# Mutating a nanobody against a Ferrimonas acetyltransferase (GNAT) domain-containing protein

Target: MSCPDLICQPLEVMALPLVDRFYRQHGGKDRCRRHDRVWVARRQGRMVAVARRVPLESHWVLRGLLVDDTERRQGVATELLQCLLEECDEPLWCFALSHLKPLYVSLGFQCLDTAAEPLPKAVAGALAAYRRSQPGLLGFIRS

Starting nanobody (both chains are numbered sequentially): DVQLVESGGGLVQPGGSLRLSCAASESSFSRYIMAWYRQGPGEQRELVAVINSFGSTWYADSVKGRFTISRDNAKNMVYLLMSNLRPEDTAVYYCNRLYYEPWGQGTQVTVSS

In silico complex, binder last:
Amino acid sequence: MSCPDLICQPLEVMALPLVDRFYRQHGGKDRCRRHDRVWVARRQGRMVAVARRVPLESHWVLRGLLVDDTERRQGVATELLQCLLEECDEPLWCFALSHLKPLYVSLGFQCLDTAAEPLPKAVAGALAAYRRSQPGLLGFIRS
Amino acid sequence: DVQLVESGGGLVQPGGSLRLSCAASESSFSRYIMAWYRQGPGEQRELVAVINSFGSTWYADSVKGRFTISRDNAKNMVYLLMSNLRPEDTAVYYCNRLYYEPWGQGTQVTVSS
């Protein structure tokens, strides 16, 4: 019986420490919180990518996307995000640099610099905080 | 290994139209986010158009309103309909999964009078 090369699936809360280890091993500064909803990608049992839906008051934010450098340009990020989004029936915010706009727009996100409505206070605060280290971040919303 | 074969390129006059095709050999095609890229003489490869598994699209500003990406999941095909072509659209056009390697041979499009 053959297995797929890449398996993307949600991660149980009991396994969140494995994600923190993955971040540390790959230079990431993210840490999981108890209420995060986490998806991982594995190749032959080895974790190669992680992404999380993180609660922010009444909102959800996509955070902590990290792909093992050895797996770059193999479609891993896109497959992981597609899996995560298939189980997402709530609005989802995302912050990303402009060169990633084609990806997020293709996944159904709308860039905020074209939106007419003001940002929710919590989301605006988070974006401002992240812009302190990455001033070029754009906001995205998927309904 | 995914095999992607681009076709439909050729010589066309400015203002003309051309339809590119991309055939994929993999049964998982319907889940992929697919894209067309192009590389003009002496230029870096650039992303032109994207289509996700549900048909939602993105276009580079340079081609918006002139190019249309579409897909046929039953036939494992992606298409790029190019209209109102300009000399600056001259390039080798490549089809691939978004942000995926390696690349196929591409198909040459030349817009010249």

All structures here were modelled, and every effect on binding was predicted from those models rather than measured.

## I33T + W58S + Y99Q + Y100R

This variant ranked worse than the starting nanobody, which remained the baseline. It removed three aromatic side chains and an isoleucine, all potential packing surfaces. Neither design had a reliable placement on the target, however, so contacts could not explain the difference.

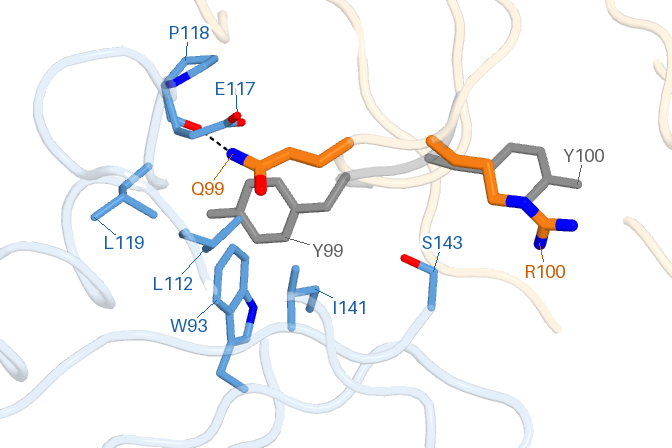
Y99Q and Y100R near target W93, L112 and P118, with the old binder laid onto the new pose (old side chains gray, new orange, target residues blue). The close-ups each come from a single predicted structure, whose polar contacts are dashed; the text follows the consensus of the predictions, so the two can differ.

## R31L + I33F + S53G

These mutations also ranked worse and were dropped. CDR1 lost a positive charge and gained an aromatic ring, while CDR2 lost a hydroxyl. The binding pose remained uncertain.

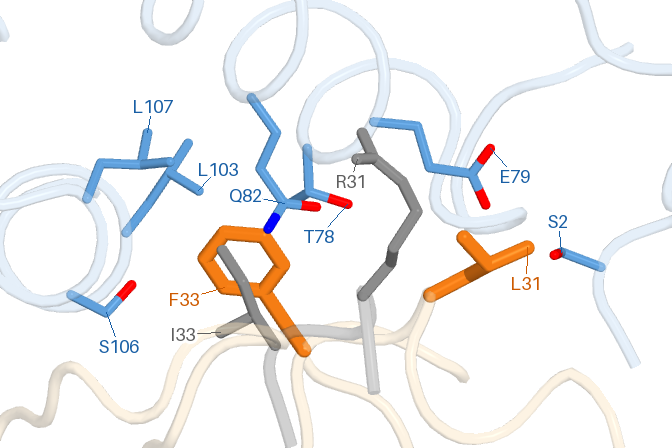
I33F and R31L with target T78, E79, Q82 and L107.

## S53D + S56I + Y99F + E101D

By the model, this variant was far more likely to bind, and it became the baseline. A well-defined pose emerged. In CDR3, F99 packed against target L100 and L103, a greasy patch that plausibly suited a ring without tyrosine's hydroxyl. D101 lay against target R73, forming a salt bridge and a backbone-to-backbone hydrogen bond. In CDR2, I56 rested on target S106 and D53 grazed target Q82. No single mutation could be credited.

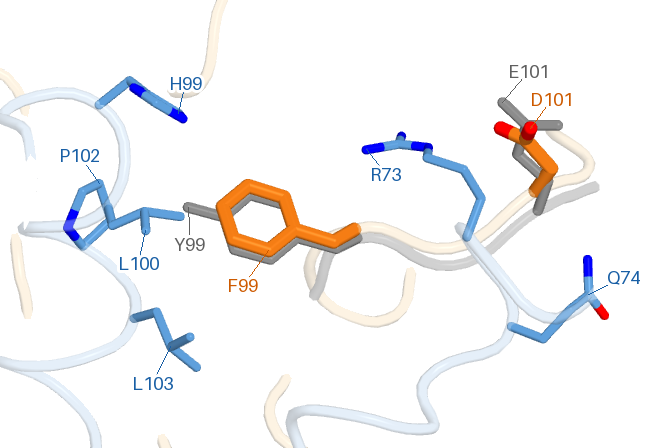
Y99F and E101D with target R73, Q74, L100 and L103.

## I33G + F54N + I56Q

The ranking fell sharply, and the baseline stayed. I33 in CDR1 had packed against target T78, Q82 and L107. In a shifted pose, G33 made a backbone hydrogen bond to target S106 instead. Q56 gave up isoleucine's packing on S106 for glancing contacts, and N54, replacing a residue with no stable contact, only brushed target G108. Losing both isoleucines probably cost more than the new contacts returned.

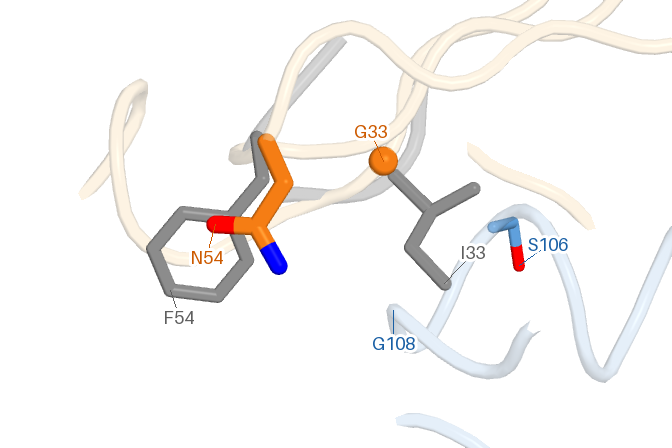
I33G and F54N with target S106 and G108, the old binder laid onto the new pose.

## D53I + I56D + Y100R

This combination ranked far worse and was discarded. The model could no longer place the nanobody with confidence. Aspartate put a charge where I56 had packed on target S106, a possible cause, although the variant also replaced Y100, which had leaned on target Q74, and D53.

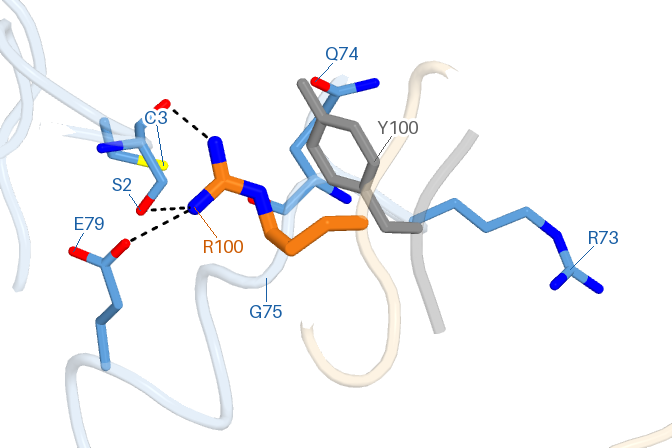
Y100R with target R73, Q74, G75 and E79.

## I56P + L98Y + F99Y

Binding became much less likely by the model, so the baseline held. No dependable pose remained. L98 and F99 had covered target L103, with F99 also reaching target L100, and two tyrosines may have been too bulky or polar for that patch. Proline could also have strained CDR2.

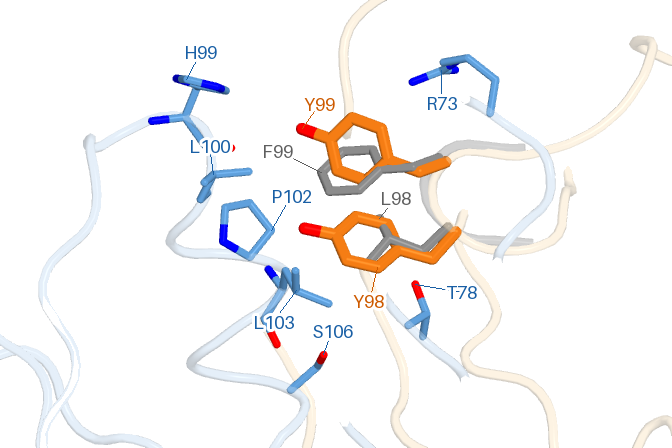
F99Y and L98Y laid onto the earlier pose, with target L100, P102 and L103.

## V50I + I56S + T57K + W58H

These CDR2 mutations ranked far below the baseline and were not kept. The pose again became uncertain. V50 and T57 had made only light contacts, but W58 had covered target P102 and V105, and I56 had met target S106. Smaller, more polar residues at those two positions likely offered too little packing surface.

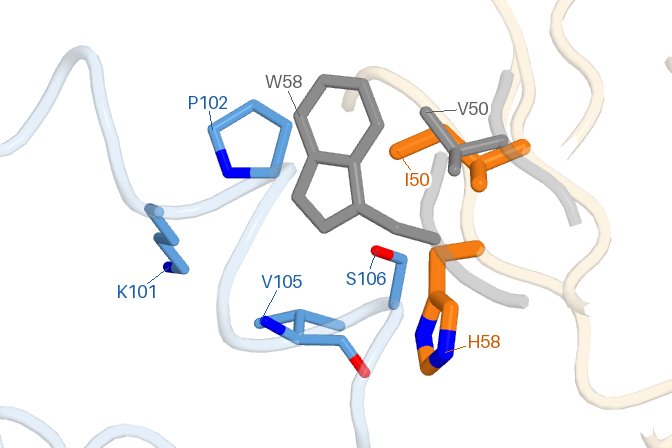
W58H and V50I with target P102, V105 and S106.

## I33K + D53W + L98I + D101F

The model ranked this variant far worse, leaving the baseline unchanged, and gave it no reliable pose. Lysine brought a charge to where I33 had packed on target T78, Q82 and L107, and phenylalanine could not replace D101's salt bridge to target R73. Either might have hurt, and the effects of W53 and I98 could not be separated from theirs.

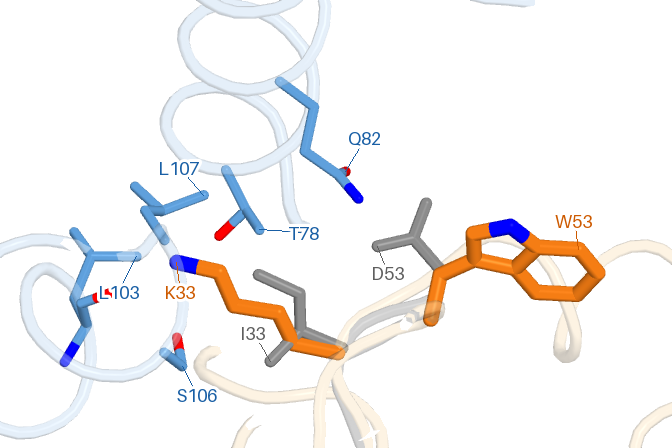
I33K and D53W laid onto the earlier pose, with target T78, Q82 and L107.

## S28K + T57Y + Y100S

This variant ranked better and took over as the baseline. Position 28 had no lasting target contact before or after, and Y57 grazed target V105 just as threonine had. S100 only skimmed the target's R73–G75 loop, whereas tyrosine had packed on Q74, and the nanobody's F99 loosened from target L103. The contacts did not account for the gain.

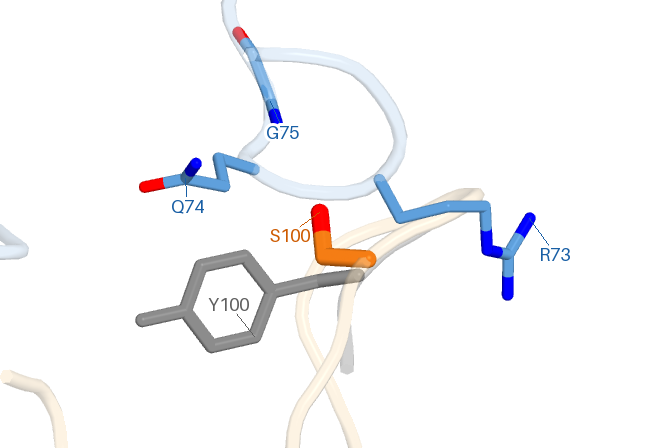
Y100S with target R73, Q74 and G75.

## I33S + F99M + S100F

A large drop in rank followed, and the mutations were rejected. The pose was no longer well defined. Serine was probably too small and polar to reproduce I33's packing on target T78, Q82 and L107, though CDR3 also lost its ring at position 99 and gained one at 100.

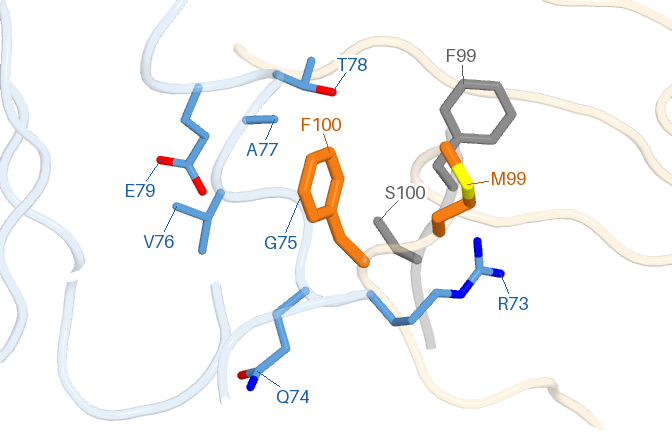
F99M and S100F laid onto the earlier pose, with target R73, Q74, T78 and E79.

## I56N + S100L + D101Q

By the model, this variant was far less likely to bind, and it was set aside. Q101 still lay against target R73 but lost both the salt bridge and the backbone hydrogen bond. N56 made only faint contact with target S106, and the nanobody's D53 came near the like charge of target E86. New packing by L100 on target R73 and Q74 apparently could not compensate.

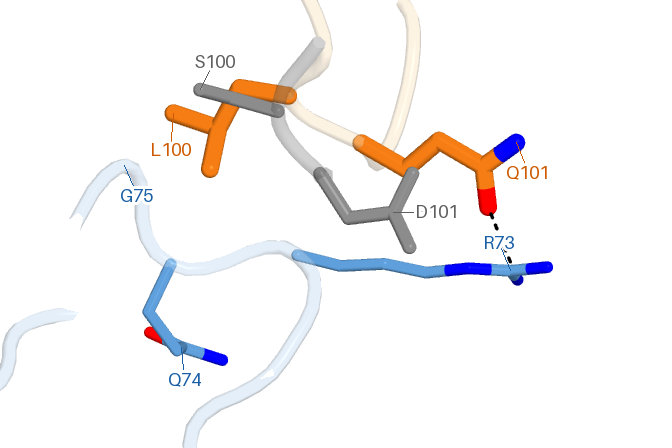
S100L and D101Q with target R73, Q74 and G75.

## K28S + W58Y + S100Y

This variant ranked worse, so the baseline stood. Y58 preserved tryptophan's packing on target P102 and V105 and added target K101. Y100 regained target Q74, and F99 settled on target L100 and L103. These contacts did not explain the decline, but the variant had undone two of the three mutations that produced the baseline.

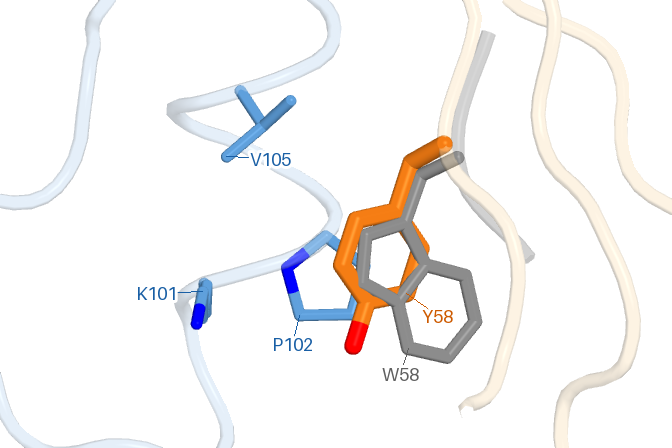
W58Y with target K101, P102 and V105.

## D53E + L98N + S100R

The ranking was far worse, and none of these mutations was retained. New hydrogen bonds linked E53 to target Q82, N98's backbone to target T78, and R100 to target Q74. But the pose shifted: position 98 left target L103, I56 came off target S106, and the salt bridges from R31 to target E86 and R97 to target E79 broke. The added bonds seemed a poor trade.

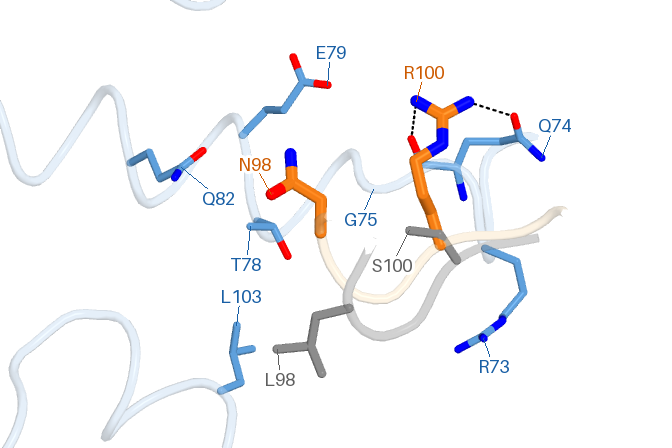
S100R and L98N with target Q74, G75, T78 and L103.

## K28S + I56Q + L98A

These mutations ranked much worse than the baseline and were abandoned. Position 28 still made no stable contact. A98 lost leucine's packing on target L103 and scarcely reached target T78, while Q56 left target S106. The nanobody's I33, V50 and F99 gained contacts, but these apparently did not replace the two branched hydrophobic side chains.

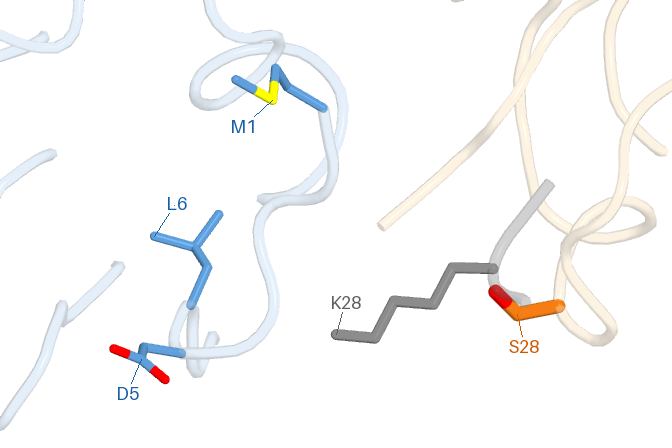
K28S with target M1, D5 and L6.

## N52G + Y57T + L98I

The model judged this variant more likely to bind, making it the new baseline. I98 kept leucine's contact with target L103 and added target P102. F99 packed on target L100, and D53 formed a hydrogen bond to target Q82. The restored T57 still just grazed target V105.

There were losses too: G52 gave up asparagine's packing and hydrogen bond at target S106, and R97 lost its salt bridge to target E79. Better CDR3 packing may have outweighed them, although L98→I was never tested alone.

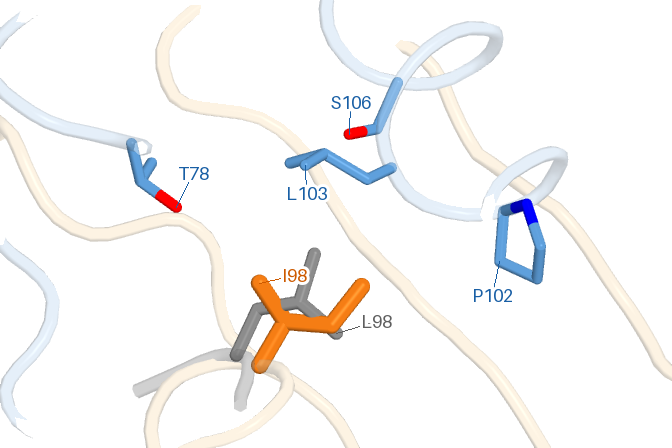
L98I with target T78, P102, L103 and S106.

## D53Y + T57M + D101W

This variant fell far down the ranking and was not adopted. W101 kept the packing and backbone hydrogen bond with target R73 but could not form the salt bridge. Y53 traded a hydrogen bond to target Q82 for packing, and M57 remained peripheral. The losses suggested that the aspartates offered something aromatic bulk could not.

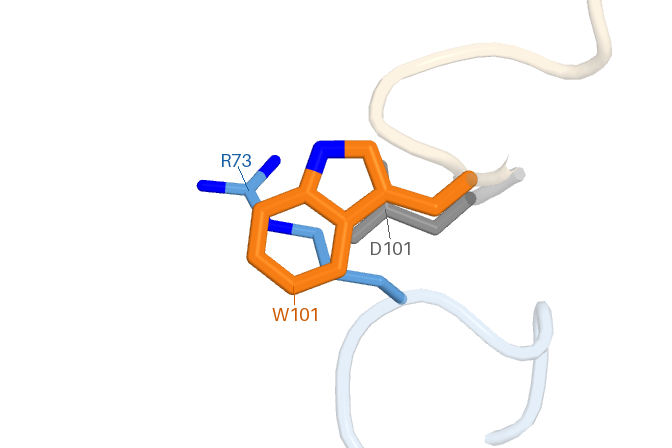
D101W with target R73.

## R31Y + D53N + R97H

Predicted binding was far less likely, and the baseline was kept. N53 and the backbone of Y31 both preserved hydrogen bonds to target Q82. However, Y31 lost arginine's salt bridge to target E86, and H97 lost the hydrogen bond to target Q74's backbone. Removing the arginines was the likeliest cause, despite new contacts from K28 to target L6 and Y32 to target E79.

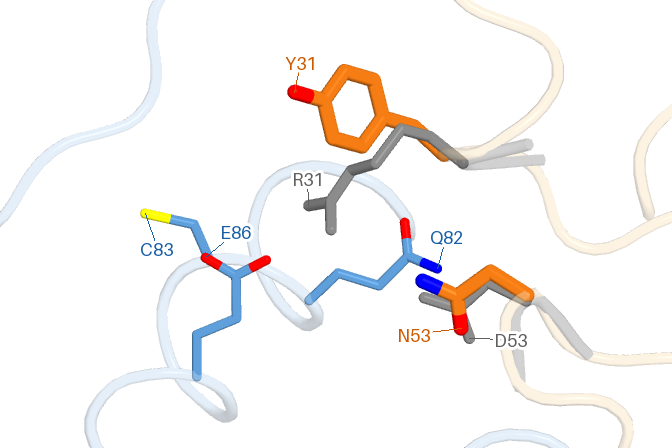
R31Y and D53N with target Q82, C83 and E86.

## The best design

The N52→G + Y57→T + L98→I variant was the best overall, ranking far better than the start and with a confidently modelled interface. Relative to the start, it carried S28→K + N52→G + S53→D + S56→I + L98→I + Y99→F + Y100→S + E101→D.

Final sequence: DVQLVESGGGLVQPGGSLRLSCAASESKFSRYIMAWYRQGPGEQRELVAVIGDFGITWYADSVKGRFTISRDNAKNMVYLLMSNLRPEDTAVYYCNRIFSDPWGQGTQVTVSS

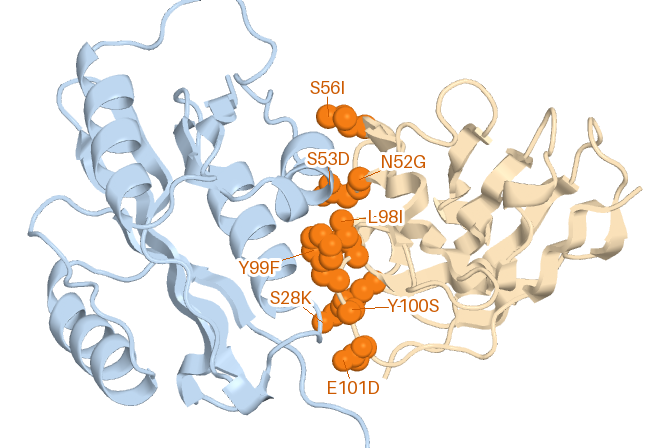
The final complex, with the target pale blue, the nanobody pale orange and side chains that differ from the start as orange spheres.

## What this target wants from a binder

The predictions favored hydrophobic packing on the target's helices. Nanobody I98 and F99 covered target L100, P102 and L103, W58 met target P102 and V105, and framework L47 also reached P102. I33 packed on target T78 and L107, and I56 on target S106.

Around this core, the model favored matched polar partners: an acid at nanobody position 101 for target R73, arginine at 31 for target E86, arginine at 97 for target Q74's backbone, and a hydrogen-bonding residue such as aspartate at 53 for target Q82. Serine sufficed at position 100.

Because mutations always came in groups, the lessons for single positions are inferences. The predictions argued against small or polar replacements for I33, I56 and the hydrophobic residue at 98, against removing the charges at 31, 97 and 101, and against gaining hydrogen bonds at the expense of core packing.